# Substitutions in a minibinder against a Kurthia DUF3168 protein

A tyrosine stood out on the helical side of the binding site, offering both an aromatic ring and a hydroxyl group next to an exposed strand edge. It belonged to the target, a DUF3168 domain-containing protein from Kurthia, of which the sequence here may be a single domain.

Target sequence: MVSFLALHTAVYQRLVNDAAVKALVYKDTKFKGVYDAVPNDAPFPYIVIGEPSESDFDVKLKETVETSLTIHTWSNKTGKTESYKLLQAVSDALTAFLIVTNYEVDYVKKVRISVFDDIDGVLRHGVLTFEYTLTKI

Starting minibinder, 75 residues: QSAANAFTLDFNNPPAFEVFLEVMELKLKNKDEGGLDAKDRKKLEELLERLERMLRQEDNFDEEDFQRFIDFFRQ

Modelled complex:
């Protein structure tokens, strides 16, 4: 879907340029901390943008698409403070209005937040799912 | 996933998500400042009660997940 690329680009640019996100994940120009393909040597913490998925809902009359996008946060620090800072920063950055090329974007309608503790206790994994409604211009 | 799920919260109501963000902001303040003053502690308690009420209105509310969120919040 063309909407997948436009949404992914907007989300990537919002996250990689957000001051609060950068404060948590940015290391240098090689390791900006926001990835769609994680480098083998990426330092923690970092954020991964999942592939967008189209909702089962097709709105037939105005070329409106409901799209879900999943954001992953990864932390290897003891305790949960870093993970929740990541969740806060991502949430703040993505609740603001997005500019998606060739689409009108409704305000984020639904958010799901899950936190997983690694059984080994080494990694903390956050998952945020955002639902957007995009209407083609 | 190999990790145990600590909690899952669904926000089908944007105001509930905004309250969640306010709660998390106070958690960060508590951590950064070594505690909350009486005003902020009262605000936090009110926000948590409000968040719980709002989430209980959701069809998918899960008491155990909300308690796990509270436990996560307090760490």
């Amino acid at each position: 879907m063309v909407s997948f690329l436009a949404l992914h680009t907007a989300v990537y640019q919002r996250l990689v340029n957000d001051a609060a996100v950068k404060a948590l994940v940015y290391k240098d120009t090689k390791f900006k901390g926001v990835y769609d393909a994680v480098p083998n040597d990426a330092p923690f913490p970092y954020i991964v943008i999942g592939e967008p998925s189209e909702s089962d809902f097709d709105v037939k009359l105005k070329e409106t698409v409901e799209t879900s996008l999943t954001i992953h946060t990864w932390s290897n620090k003891t305790g949960k403070t870093e993970s929740y800072k990541l969740l806060q920063a991502v949430s703040d950055a993505l609740t603001a209005f997005l500019i998606v090329t060739n689409y009108e974007v409704d305000y984020v309608k639904k958010v799901r937040i899950s936190v997983f503790d690694d059984i080994d206790g080494v990694l903390r994994h956050g998952v945020l799912t955002f639902e957007y409604t995009l209407t083609k211009i | 996933q190999s990790a145990a799920n600590a909690f899952t919260l669904d926000f089908n109501n944007p105001p509930a998500f905004e309250v969640f963000l306010e709660v998390m902001e106070l958690k960060l303040k508590n951590k950064d400042e070594g505690g909350l003053d009486a005003k902020d502690r009262k605000k936090l308690e009110e926000l948590l009660e409000r968040l719980e009420r709002m989430l209980r209105q959701e069809d998918n509310f899960d008491e155990e997940d909300f308690q796990r969120f509270i436990d996560f919040f307090r760490q």

All structures and binding outcomes below were computed, and none was measured.

The binder's first strand paired with the target strand at V111, I113 and V115. Its first and third helices lay alongside, both touching that tyrosine, target Y84. Each mutant was made from the best design so far, called the parent, and compared with it.

## 1. L9D

Binder L9, in the first strand, shared a backbone hydrogen bond with target I113. For L9D, the model expected binding to fall. The mutant could not be placed reliably on the target. Aspartate is a poor strand former, so it may have unsettled the pairing even though that bond used only backbone atoms.

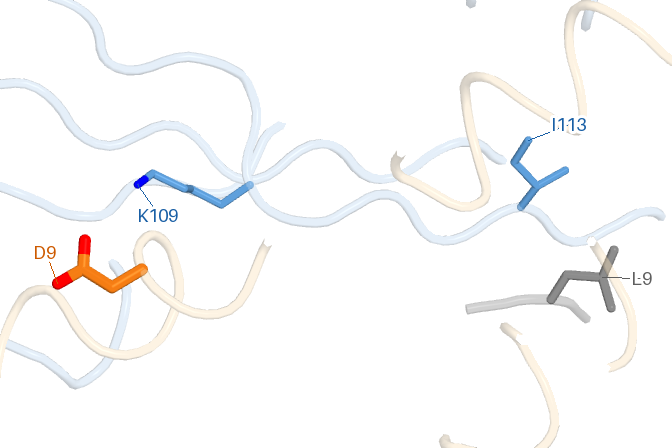
L9D overlaid on the parent's pose, with the old side chain gray, the new one orange, and target K109 and I113 blue. Only one of the repeated predictions is pictured each time, with dashes for its possible hydrogen bonds; the discussion ignores those that don't recur across predictions.

## 2. K27A

Binder K27, in the first helix, rested against target Y84. The modelled interface after K27A was plausibly as stable as before, and the parent was kept. Alanine made no lasting contact and binder K31 left target T81, while binder E25 gained a backbone-mediated hydrogen bond with target Q88. The lysine's packing appeared dispensable.

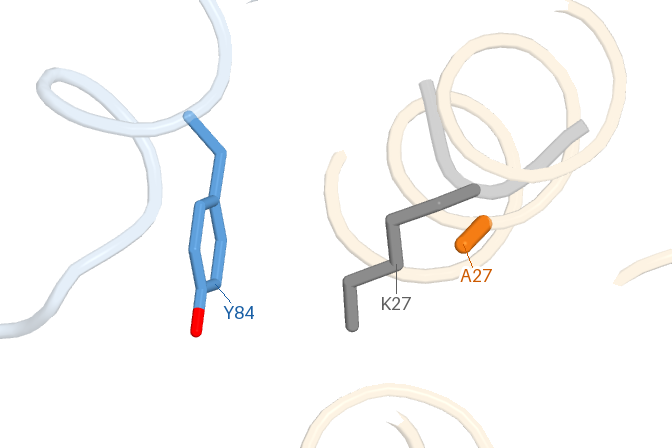
K27A beside target Y84.

## 3. F72R

Binder F72, in the third helix, packed against target K80, Y84 and V115. F72R made for a worse predicted binder, with no dependable bound arrangement. Arginine probably suited the nonpolar contacts less well than a ring did, and it would have brought positive charge near target K80.

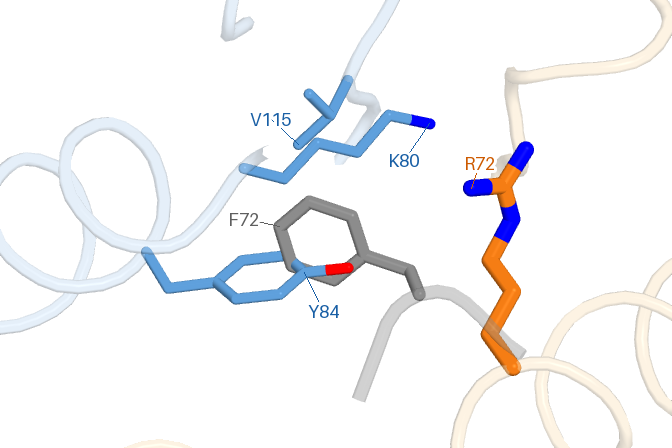
F72R with target K80, Y84 and V115.

## 4. N5D

Binder N5, in the first strand, lay against target F116. N5D was predicted to be neutral for binding and was not kept. The aspartate touched target D117 instead, placing two negative charges close together. The contacts did not explain why this carried no clear cost.

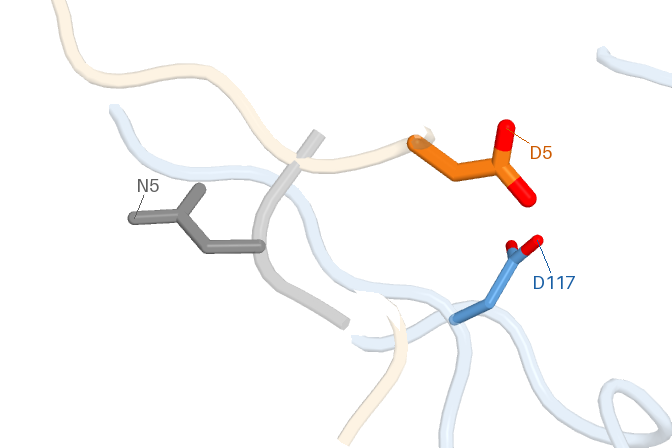
N5D near target D117, with the parent overlaid on the mutant's pose.

## 5. K31E

Binder K31, in the first helix, leaned on target T81. With K31E, binding was expected to rise, and this mutant became the parent. Glutamate formed a hydrogen bond to T81. A carboxylate is a good acceptor for a threonine hydroxyl, and the charge reversal may also have suited a target helix carrying K80 and K85.

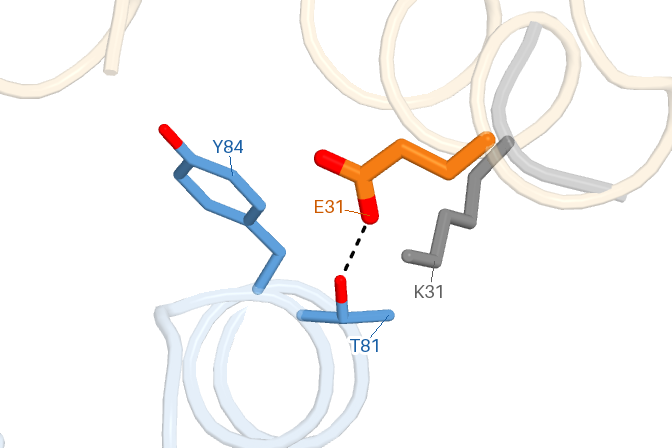
K31E with target T81 and Y84.

## 6. A3E

Binder A3, early in the first strand, only grazed target F116, D117 and D118. The computed interface after A3E was plausibly more stable, and the substitution was carried forward. Glutamate packed against target F116 and H125 and hydrogen-bonded to the histidine. Binder N5 also gained a hydrogen bond to the backbone of target V115, and binder F72 reached target R124. The longer, polar side chain probably anchored this end of the strand.

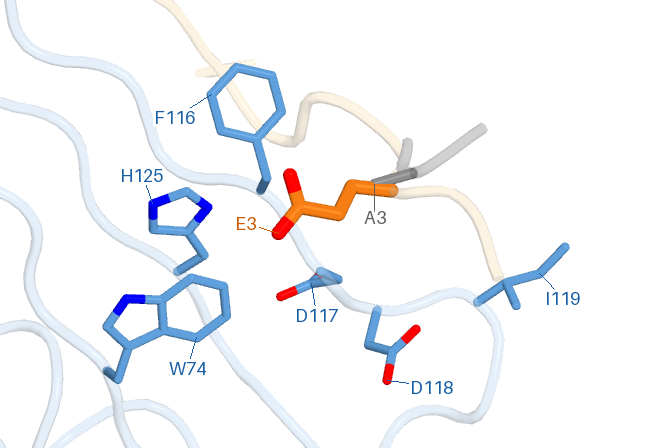
A3E among target W74, F116, D117, D118, I119 and H125.

## 7. M24L

Binder M24, in the first helix, contacted target Y84. In the prediction, M24L made for an essentially unchanged binder, so methionine stayed. Leucine touched target Y84 and Q88, and binder L21 met target S91. Packing was lost between binder T8 and target S114 and between binder F72 and target R124, so gains and losses may have cancelled.

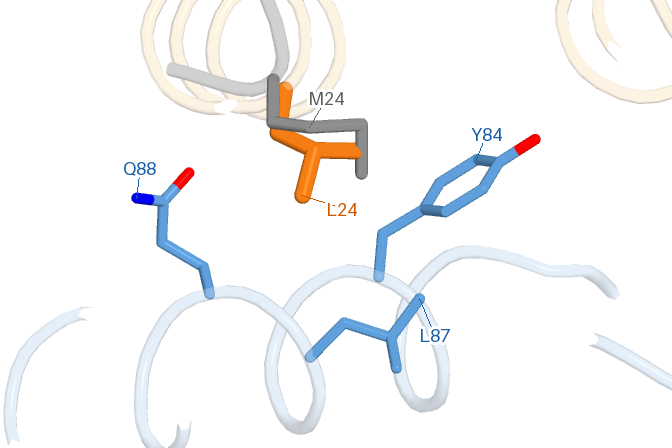
M24L with target Y84, L87 and Q88.

## 8. L21Y

Binder L21, in the first helix, brushed target Q88, S91, D92 and T95. L21Y was predicted to be strongly detrimental to binding, and no trustworthy complex emerged. Light contact did not necessarily mean spare room: a rigid tyrosine ring may have been too large for the gap between the helices.

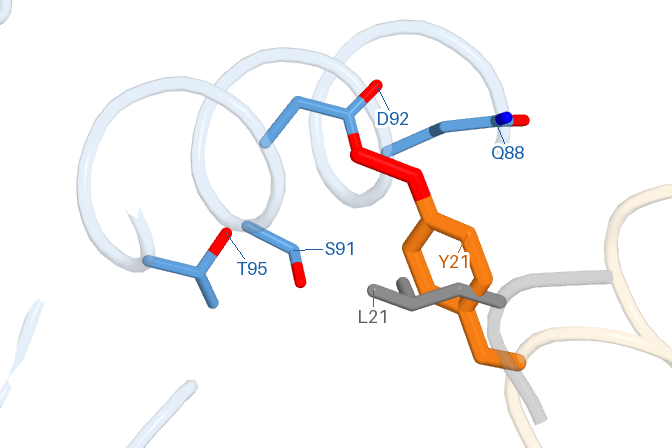
L21Y facing target Q88, S91, D92 and T95.

## 9. E3L

Binder E3 lay against target F116 and H125, hydrogen-bonding to the latter. For E3L, the model expected binding to fall sharply. Leucine touched target W74, F116, D117, D118 and H125 but could not make that bond. Binder N5 lost its bond to target V115, and binder F72 left target R124. Since glutamate outdid both alanine and leucine, its polar interaction probably mattered more than bulk.

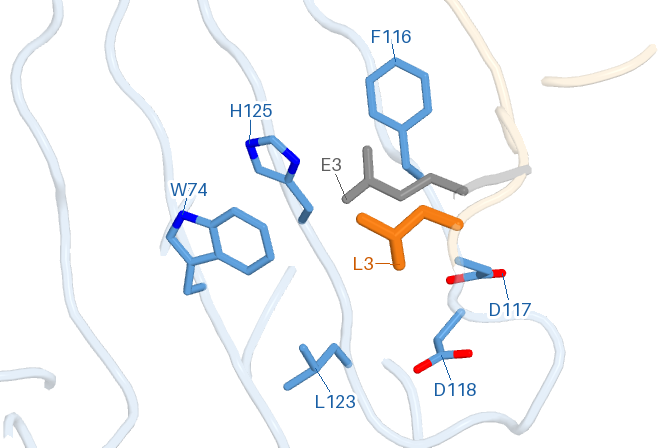
E3L among target W74, F116, D117, D118, L123 and H125.

## 10. F17Q

Binder F17, in the first helix, sat against target T95 and V111. After F17Q, the predicted interface was plausibly far less stable. The binder's position became uncertain, perhaps because a polar amide could not replace the ring bridging the target's helix and strand.

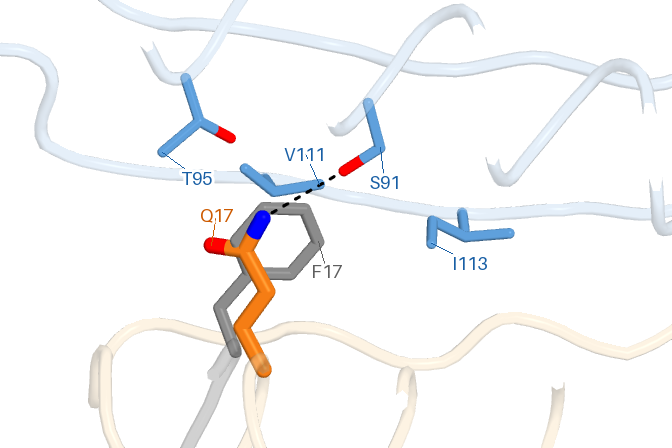
F17Q with target S91, T95, V111 and I113.

## 11. P14A

Binder P14, near the start of the first helix, touched target K109. P14A made for a binder of about the same predicted strength and was set aside. Alanine only skimmed target V108 and K109. Binder F72 switched its backbone-mediated hydrogen bond from target Y84 to K80 and left target R124, while binder T8 stopped packing against target S114. The proline's contact seemed to contribute little.

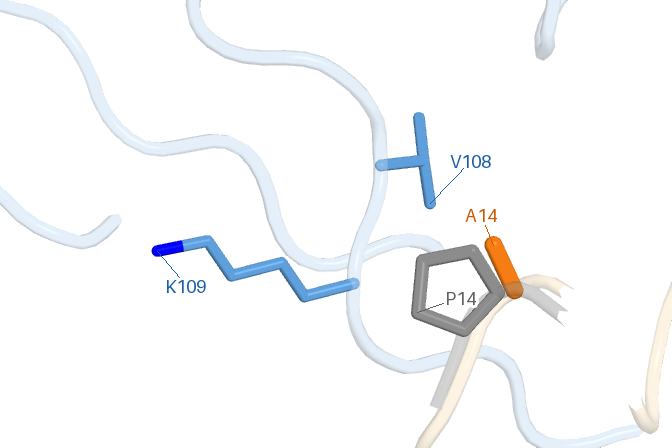
P14A beside target V108 and K109.

## 12. L9H

Binder L9 still paired through its backbone with target I113. L9H was predicted to be highly detrimental to binding, and the model found no convincing placement. With both aspartate and histidine disfavored, leucine's nonpolar side chain may have supported the binder's fold or held the strand in position. The backbone contact alone did not explain the loss.

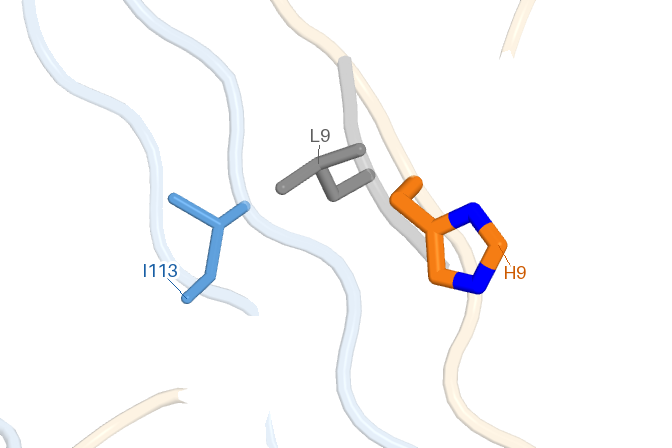
L9H next to target I113.

## 13. A6S

Binder A6, in the first strand, packed against target V115 and shared a backbone hydrogen bond with it. For A6S, binding was expected to drop steeply. Serine touched target F116 instead, and binder N5 met target D117. Binder S2 lost its backbone pairing with target I119, and binder E3 lost its hold on target H125. A hydroxyl beside the nonpolar valine may have displaced this whole stretch of strand.

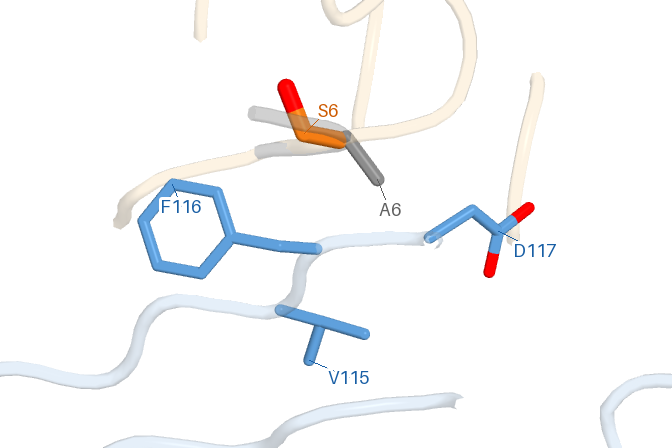
A6S with target V115, F116 and D117.

## 14. F17K

The ring of binder F17 covered target T95 and V111. The modelled interface after F17K was plausibly much less stable, and its geometry was unreliable. Lysine would have put a charge on a largely nonpolar patch. Together with the glutamine result, this suggested a need for a hydrophobic side chain.

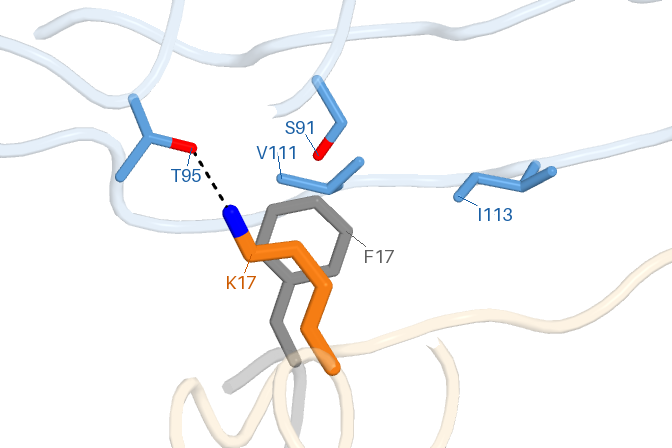
F17K with target S91, T95, V111 and I113.

## 15. L28I

Binder L28, in the first helix, nestled among target Y84, K85 and Q88. L28I made for a better predicted binder, which became the parent. Isoleucine kept the same partners. Binder L21 gained packing against target S91, binder T8 lost packing against target S114, and binder F72 moved its backbone-mediated hydrogen bond from target Y84 to K80. The different branching may have seated the helix better, though these shifts also appeared in neutral mutants and did not explain the gain.

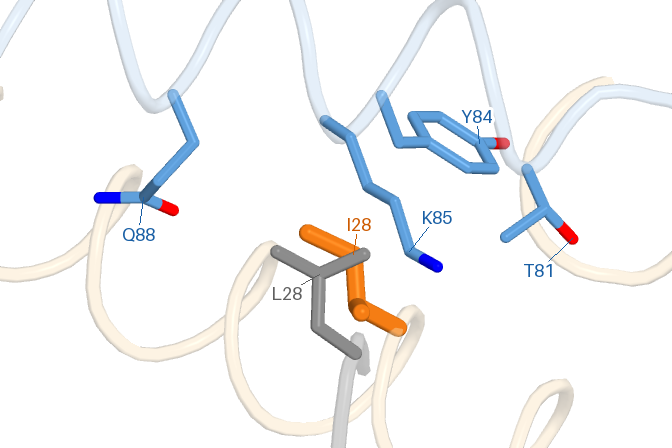
L28I with target T81, Y84, K85 and Q88.

## 16. F72Y

Binder F72 contacted target K80, Y84 and V115, with a backbone-mediated hydrogen bond to K80. F72Y was predicted to be beneficial for binding and was adopted. Tyrosine kept the K80 and V115 interactions, gave up Y84, and added hydrogen bonds to target D117 and R124. Unlike arginine, it probably preserved the aromatic fit while presenting a hydroxyl to the charged rim.

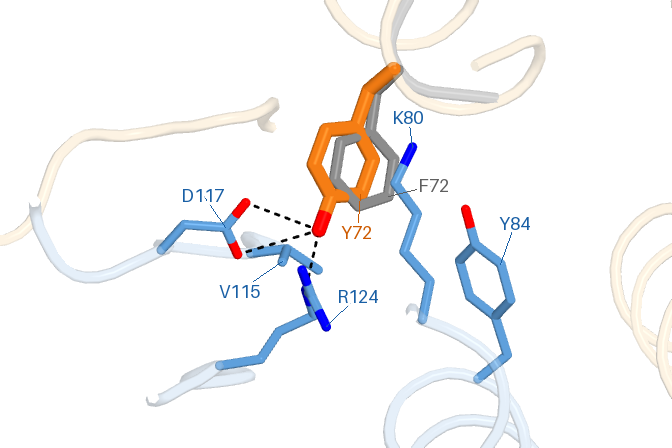
F72Y among target K80, Y84, V115, D117 and R124.

## 17. N60D

Binder N60, in a loop, had no persistent contact with the target. For N60D, the model expected binding to hold, and the parent was retained. Aspartate made no lasting contact either, which likely explained the indifference, although binder N12 lost its packing against target K110.

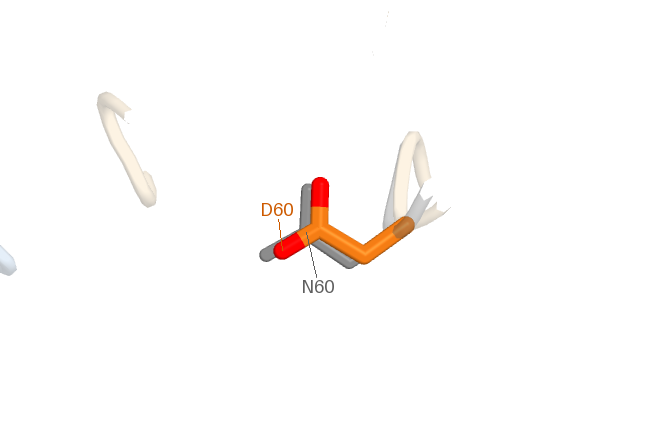
N60D, with no target residue near enough to draw.

## The best design

The best design came from mutant 16 and carried A3E, L28I, K31E and F72Y. It was predicted to bind far better than the starting minibinder, with a confidently modelled interface.

Final sequence: QSEANAFTLDFNNPPAFEVFLEVMELKIKNEDEGGLDAKDRKKLEELLERLERMLRQEDNFDEEDFQRFIDYFRQ

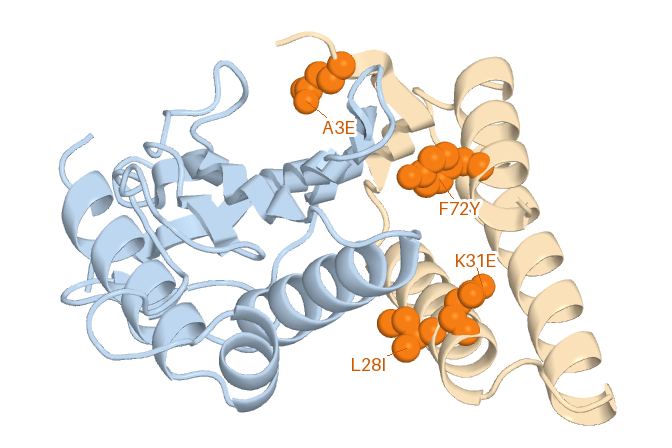
The final complex, with the target pale blue, the binder pale orange and the substituted side chains as orange spheres.

## What this target wants from a binder

The predictions favored a binder strand paired along target V111 to I119. On that strand they preferred glutamate at position 3 to hydrogen-bond with target H125, alanine at 6 against target V115, and leucine at 9. Binder D10 formed a salt bridge with target R112, though it was never varied.

In the binder's helices, they favored phenylalanine at 17 over target T95 and V111, isoleucine at 28 against target Y84, K85 and Q88, and tyrosine at 72 reaching target D117 and R124. Glutamate was preferred at 31 beside target T81, although the final model showed packing there without the hydrogen bond. Binder positions 5, 14, 24, 27 and 60 each tolerated the one substitution tried.

The predictions disfavored polar or charged replacements at binder positions 9 and 17, serine at 6, leucine at 3, a bulky tyrosine at 21 and arginine at 72. Overall, they favored keeping the middle of the interface nonpolar and closely fitted, with added polar groups at its edges where a hydrogen-bond partner was within reach.